Tuning an antibody Fv against a substrate-binding protein

The starting design is an antibody Fv that sits against a substrate-binding family protein from Pseudoroseicyclus tamaricis, touching it with loops from both chains. The target sequence may represent just one domain of that protein. Every structure and binding effect described here is computed rather than measured.

Target: MKARYESQIAQLQRVAGPAPRMVSAFHAQNGDLSVWNPYSSFGKVLRDAGFTFPELIESIPEGTSEQLSAERLPELDADVVFVSYRSDRGETPANAHDELEAALPGYCAQLTACQEGRMVLIPREEGWATSYVGLTMLAYAMTTALGTLDFAQRDN

Starting design: VH: DVQLVESGGGLVQPGGSRKLSCAASGFTFKSHLMHWVRQAPEMGLEWVAYINPAGNLKYYGDTVKGRFTISRDNPKNTLFLQMTSLRSEDTAMYYCARLGGGAYSFVGFIDYWGQGTSVTVSS VL: NIMLTQSPSSLAVSAGERVTMSCKSTQSLLVRNLGKNFLAWYQQKPGQSPKLLIYWASTRASGVPDRFTGSGSGTDFTLTINSVQPEDLAVYYCHQRKGPQTFGGGTKLEIK

Here is the predicted structure of the unmutated complex.
């Protein structure tokens, strides 16, 4: 499974393009944002693929997460913003959107990623962070979602 | 009333530096992406830079990348453009511009432009 | 980079006439996951700053008269003025922001 994971990371790097992109990844629920550290789960996949993070996320220690009120959502703006939904609970991308909209009405206007169509709604399931199988599924979901984006046009 | 008032233009020598300012009022400045766009005499429009509300994402046009820096001071409702290594082709009217939108609407394009401040780079 | 070519570069018409002008992009401006073309039209009257007319290719900005119509998708876009008025004397620019932002060269409209 580790070899399959590494192969999927190589595919993710290819669709992300040659220049480092800044990314953020979090889950929105009940008016709060759960922001993952850059060393495990979502963060591990993204860091292994060569992405960078906003300073707020870089400061989150391995093995922890940060809980932020939705008022702070603009601090998570990045070239691409990943927002998860619990597909194992029957949730869809609309759930991620609805949570953000309820927490911060009109949130899209405050995010470059959203304004430019680079907000990506990603399925996740319980336990994906604890095995190479789960990490591979997450990397596959990210690769699929990013494959529709033209990163080559976004050098800065 | 939405207002964007640019200042800091003028005559400058090639290789020189200049900092432009834009004072904003009549809207929630801190919630808007902001732009600098320039227009050379008798020429078209050229996008220079933009900055997100938090100020942590900055994007530049290819012709100014590495020489110009966009910044904002949200408490003071002020946008800035620091220009260095100025060239004759930087001679233009410089506009401060707001990306439209806000809490209740999604426009996604510049919906208000200031009056501009003129920069002339000449020996 | 995505380049925009406007045509004609200039034209002169009588008040009340219908005018069309073209904007062509070297790449599609459709952002598929938003379902929107990232193209806008701006009007710049003599001595003034640009003013937003049309965004997302066909949505009229607030306060813009009904005679202004945007159309097109992908790479080919048109601005139409159905019954030109004397105050429409201006240069009209198209603008894209799917990629690094660019403007077309403009179409100058004169009223005879």

Residues are numbered sequentially along each chain, not by an antibody scheme. The Fv gathers around the largely helical target stretch from C108 to G117. Heavy-chain L33, Y50, P53, L99 and F106 lie along it, light-chain N33, L34 and F38 cover its end, and light-chain R97 forms a salt bridge with target E116. Heavy-chain CDR-H2 also reaches target D77 to D79 and the target's last residue, N156.

1. What does light-chain N33→Q do in CDR-L1? Prediction: the candidate scores far below the starting design. The asparagine rests against target G117 and hydrogen-bonds to its backbone. Glutamine keeps the amide but carries it one carbon farther out, which may spoil a bond that depends on exact reach. The mutant cannot be placed reliably, so this remains an inference.

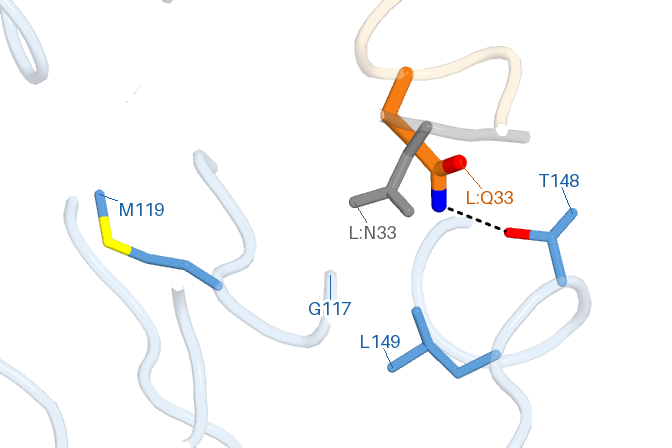
Light-chain N33→Q, with the old side chain in gray, the new one in orange, and target G117, M119, T148 and L149 in blue. These views use one predicted model apiece and draw its polar contacts as dashes; a bond that most other predictions lack is treated as absent in the text.

2. How does heavy-chain P53→G fare in CDR-H2? Prediction: the mutation is expected to hurt, and the starting design stays. Proline lies against target Q110 and restricts the shape of its own loop. Glycine removes the ring and frees the backbone. Either change could matter, but there is no dependable model of the new contacts.

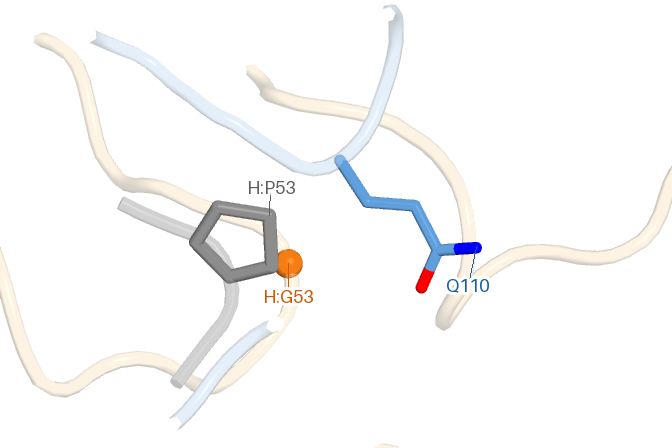
Heavy-chain P53→G beside target Q110.

3. What follows from light-chain L34→S in CDR-L1? Prediction: modelled affinity is much lower than for the starting design. Leucine covers target G117, whose lack of a side chain lets a nonpolar group approach the backbone closely. Small, polar serine probably cannot supply that cover, although its placement is uncertain.

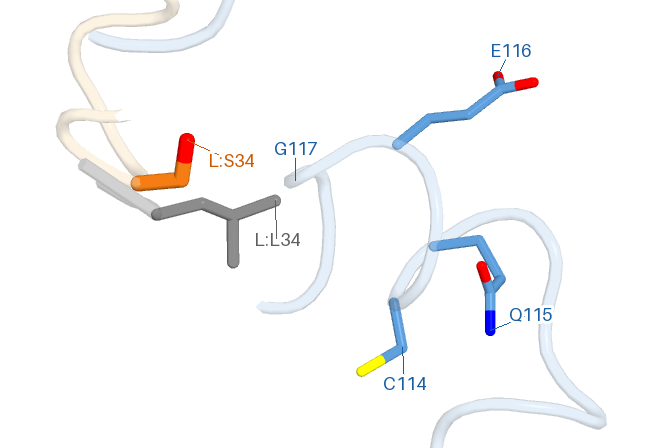
Light-chain L34→S with target C114, Q115, E116 and G117.

4. And what about light-chain L34→F at the same position? Prediction: this candidate scores below the starting design, though by less than serine does. Phenylalanine is nonpolar like leucine, but larger and flat, and no trustworthy pose shows how it meets target G117. Together, the two mutations suggest that the site prefers a hydrophobic group of leucine's size and shape.

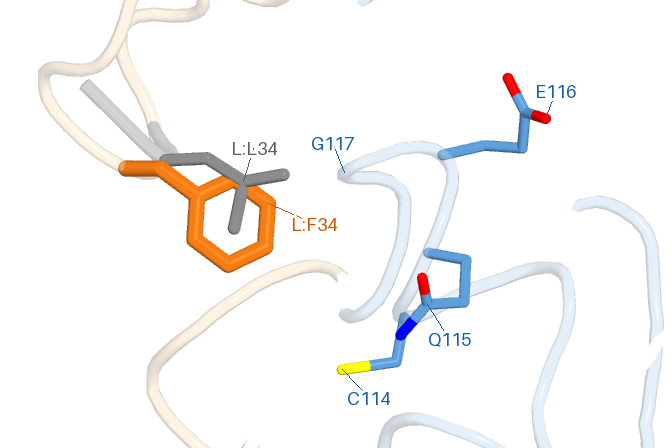
Light-chain L34→F with target C114 through G117.

5. How does heavy-chain F106→L in CDR-H3 compare? Prediction: the mutation is roughly neutral, so the starting design remains the best so far. Phenylalanine touches target C108 and Q115, whereas leucine touches target C108 and A109. Elsewhere, heavy-chain K58, Y59 and K65 let go of target N156. Neither the aromatic ring nor the hold on the target's tail appears essential.

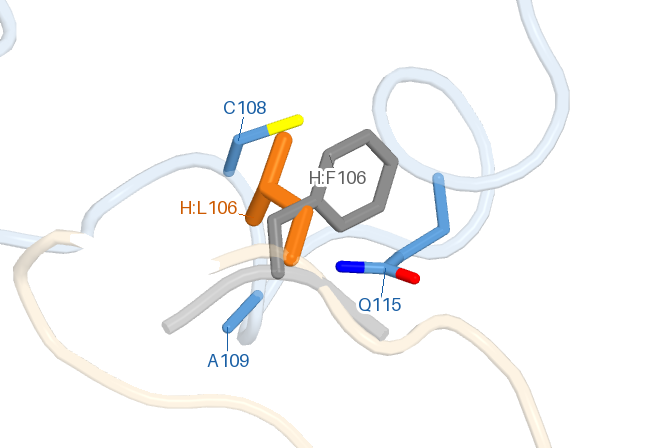
Heavy-chain F106→L near target C108, A109 and Q115.

6. What happens with heavy-chain Y59→P in CDR-H2? Prediction: computed affinity is higher than for the starting design, and the mutation is carried forward. Tyrosine hydrogen-bonds to target D79 and leans on target N156, while proline makes no lasting contact. Heavy-chain K58 and K65 also release target N156, but heavy-chain L33 now meets target Q110 and heavy-chain L57 meets target M22. The benefit may be indirect, with proline's constrained backbone settling nearby residues against the target.

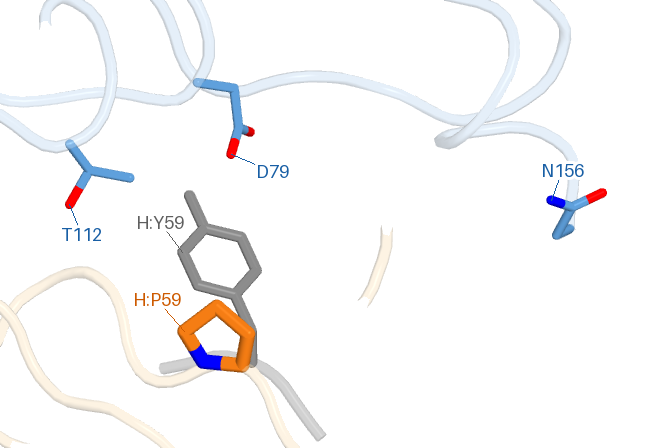
Heavy-chain Y59→P with target D79, T112 and N156.

7. With that proline in place, what does light-chain V31→K do in CDR-L1? Prediction: it is strongly deleterious relative to the best design so far. Valine only grazes target E116, G117 and D150. A positive charge might seem suited to those acidic neighbors, but a long, flexible lysine could also disturb a loop that compact valine supports. The mutant's pose is too uncertain to establish a cause.

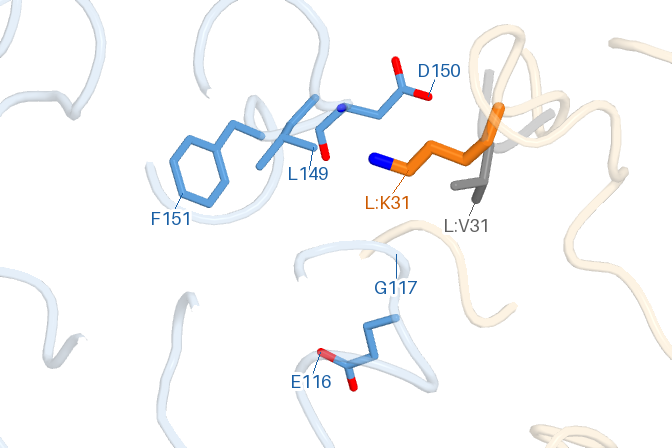
Light-chain V31→K laid onto the earlier design's pose, with target E116, G117, L149, D150 and F151.

8. Where does light-chain G99→P in CDR-L3 land? Prediction: it scores below the best design so far. Glycine just brushes target Q153. Proline presses against target A152 and R154, but neighboring light-chain P100 loses its contact with target Q153. Consecutive prolines may force an awkward turn that costs more than the new contacts return.

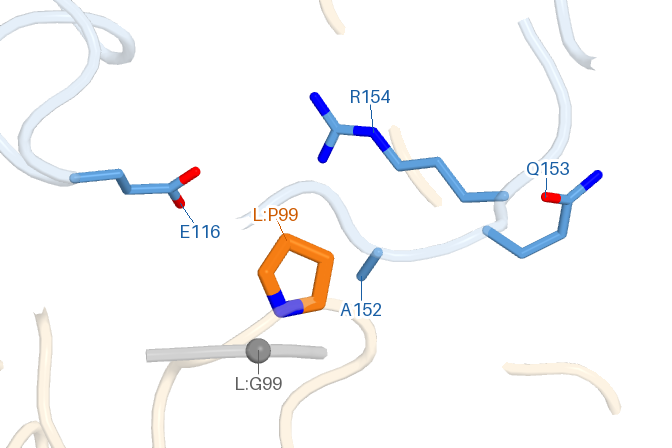
Light-chain G99→P near target E116, A152, Q153 and R154.

9. What is the effect of light-chain F38→S in CDR-L1? Prediction: expected affinity is far lower than for the best design so far. The phenyl ring lies against target E116, and serine keeps no stable contact. Hydrogen bonds appear from light-chain N33 to the target M119 backbone and from light-chain R97 to target Q115, while heavy-chain L33 leaves target Q110 and light-chain P100 leaves target Q153. The added polar contacts apparently cannot replace the lost packing.

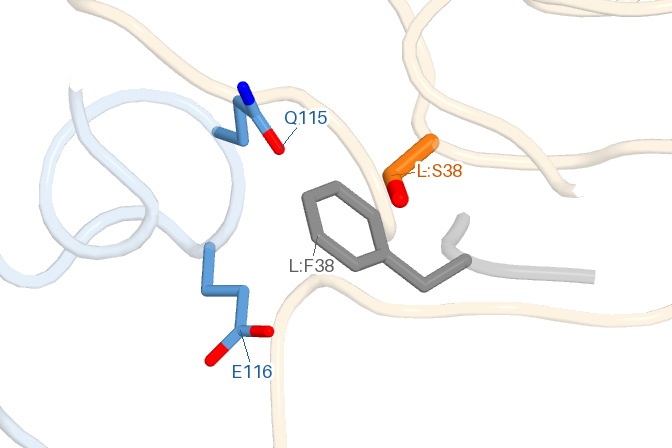
Light-chain F38→S beside target Q115 and E116.

10. How does the design respond to heavy-chain G101→L in CDR-H3? Prediction: the mutation is expected to hurt badly and is not kept. Glycine scarcely reaches target A109. Leucine does pack there, while heavy-chain L33 loses target Q110. This modest exchange does not explain so large a drop. The loop may need glycine's small size or backbone freedom.

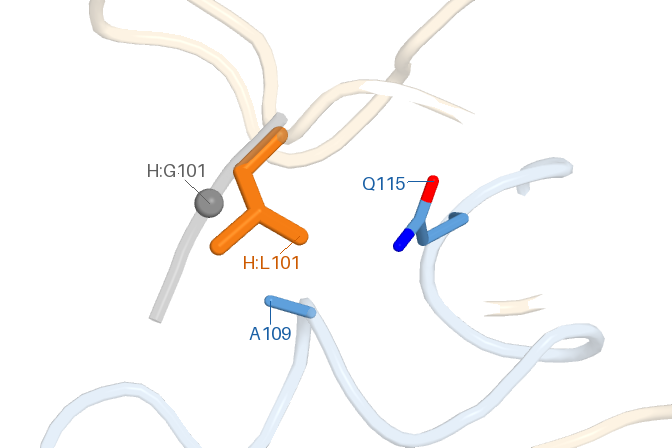
Heavy-chain G101→L with target A109 and Q115.

11. What comes of light-chain R32→Y in CDR-L1? Prediction: the candidate falls far below the best design so far. Arginine hydrogen-bonds to the backbone of target T148 and L149 and forms a salt bridge with target D150, whereas uncharged tyrosine finds no regular partner. Elsewhere, heavy-chain K65 gains a hydrogen bond to target N156, heavy-chain Y104 meets target P105, and heavy-chain F106 leaves target C108. Losing the arginine's polar network is the likeliest cost.

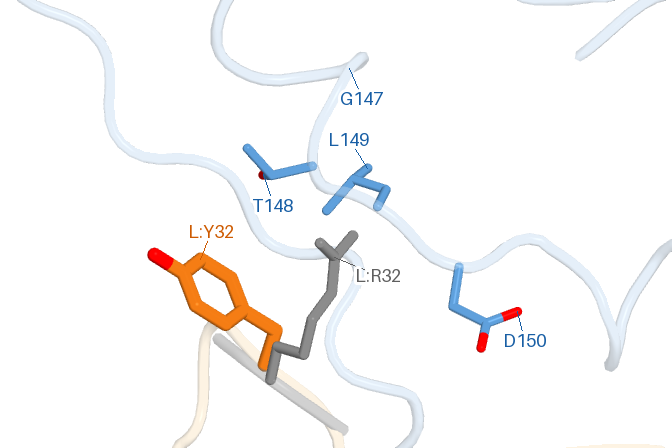
Light-chain R32→Y with target G147, T148, L149 and D150.

12. What does heavy-chain F106→Q do in CDR-H3? Prediction: it is beneficial, and it joins heavy-chain Y59→P in the best design so far. Phenylalanine's contacts with target C108 and Q115 disappear, and glutamine makes no persistent ones of its own. Instead, heavy-chain Y104 settles against target H97 and C114, and heavy-chain V107 against target Q115, while heavy-chain L33 loses target Q110. Unlike phenylalanine or leucine, a polar side chain may be comfortable facing water, letting its neighbors engage.

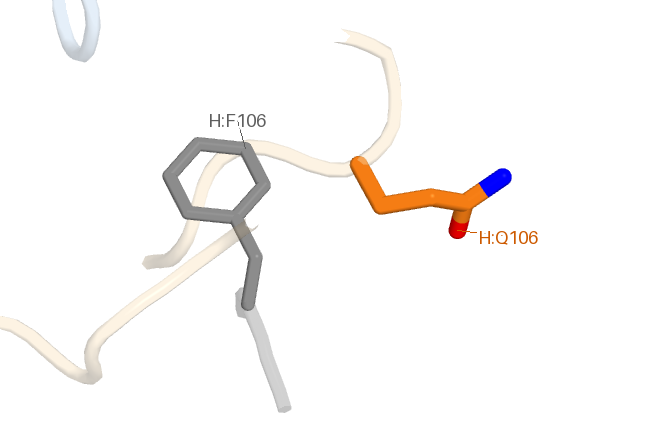
Heavy-chain F106→Q, with the old binder laid onto the new pose and no target residue close enough to draw.

13. How does heavy-chain G108→Y, farther along CDR-H3, fare? Prediction: it scores above the best design so far and is carried forward. Glycine offers a backbone hydrogen bond to target Q115, whereas tyrosine spreads over target C108, A109 and Q115. Its ring plausibly fills the patch that heavy-chain F106 has vacated. The wider interface shifts too, as heavy-chain P53, A54 and A103 gain packing on target P74, E75 and P105, respectively. Heavy-chain Y50 and N52 lose their hydrogen bonds to target E116 and D77, and heavy-chain L57 leaves target T112.

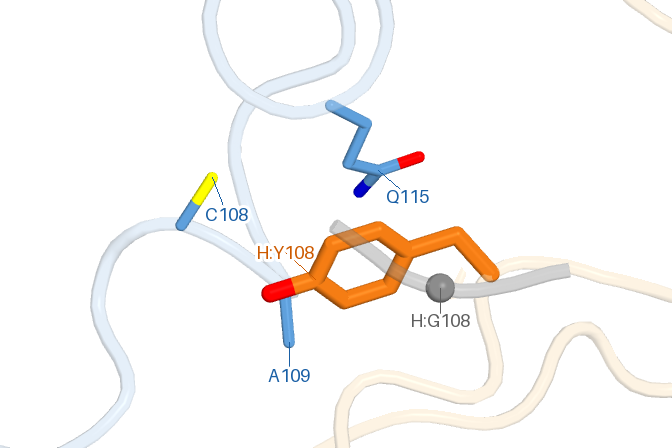
Heavy-chain G108→Y near target C108, A109 and Q115.

14. On this background, what happens with light-chain G99→Y in CDR-L3? Prediction: modelled affinity is lower, so glycine stays. Glycine now only skims target A152, while tyrosine lies along target A152, Q153 and R154. The hydrogen bonds from heavy-chain Y50 and N52 return, but heavy-chain Y50 loses its packing on target T112, and heavy-chain P53 and A54 lose target P74. As with proline, a larger residue here seems to gain local contact at the expense of fit elsewhere.

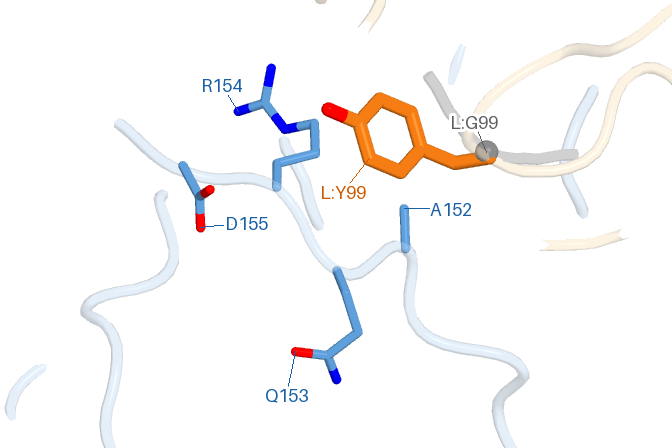
Light-chain G99→Y with target A152, Q153, R154 and D155.

15. What about heavy-chain Y108→H in CDR-H3? Prediction: the mutation is strongly deleterious compared with the best design so far. Histidine keeps tyrosine's contact with target Q115 but not those with target C108 and A109. Heavy-chain P53 also loses target P74, although heavy-chain L33 regains target Q110 and heavy-chain N52 again hydrogen-bonds to target D77. The smaller, more polar ring probably covers the nonpolar patch too poorly.

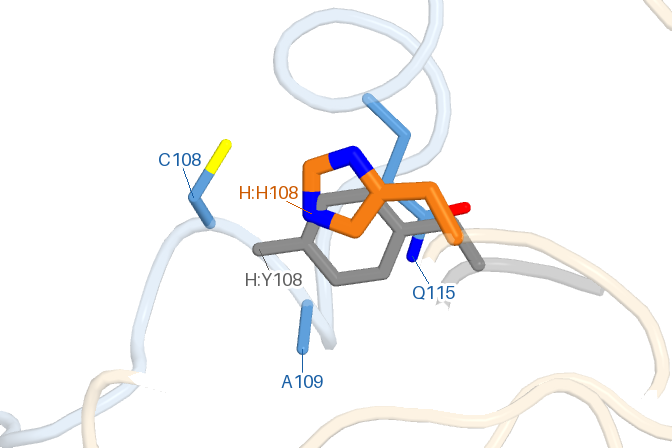
Heavy-chain Y108→H near target C108, A109 and Q115.

The best design overall carries heavy-chain Y59→P + F106→Q + G108→Y, with the light chain unchanged. Its predicted affinity is far higher than the starting design's, and its interface is modelled with confidence.

Final design: VH: DVQLVESGGGLVQPGGSRKLSCAASGFTFKSHLMHWVRQAPEMGLEWVAYINPAGNLKPYGDTVKGRFTISRDNPKNTLFLQMTSLRSEDTAMYYCARLGGGAYSQVYFIDYWGQGTSVTVSS VL: NIMLTQSPSSLAVSAGERVTMSCKSTQSLLVRNLGKNFLAWYQQKPGQSPKLLIYWASTRASGVPDRFTGSGSGTDFTLTINSVQPEDLAVYYCHQRKGPQTFGGGTKLEIK

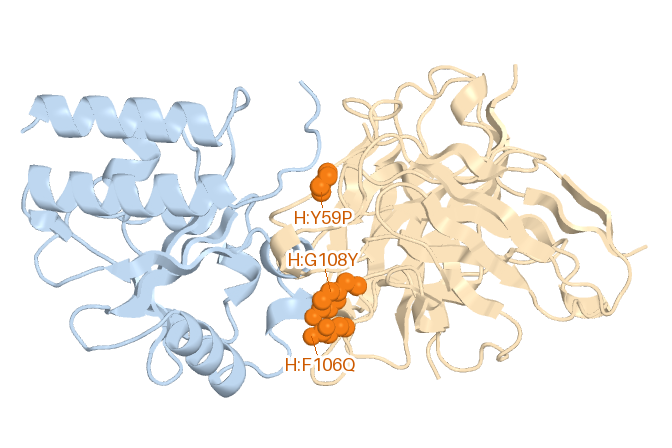
The whole final complex, with the target in pale blue, the binder in pale orange, and the side chains that differ from the start as orange spheres.

For this target, the predictions favor a binder that holds the target's C108 to G117 stretch with both chains. On the light-chain side, they favor R32 for target D150 and the nearby backbone, a short amide at N33 and an aliphatic side chain at L34 for target G117, and an aromatic F38 over target Q115 and E116. Light-chain R97 and K98 add salt bridges to target E116 and D150 in the final model, though no candidate tests them.

On the heavy-chain side, the predictions favor tyrosine at position 108 across target C108, A109 and Q115, and proline at 53 against target P74 and Q110. Proline at heavy-chain 59 and glutamine at heavy-chain 106 appear to help indirectly, through the fit of other residues. The predictions argue against histidine at heavy-chain 108, lysine at light-chain 31, and changes to the size or chemistry of the CDR-L1 contacts above. They also favor keeping glycine at heavy-chain 101 and light-chain 99, where each larger residue tried touches more of the target yet lowers predicted affinity.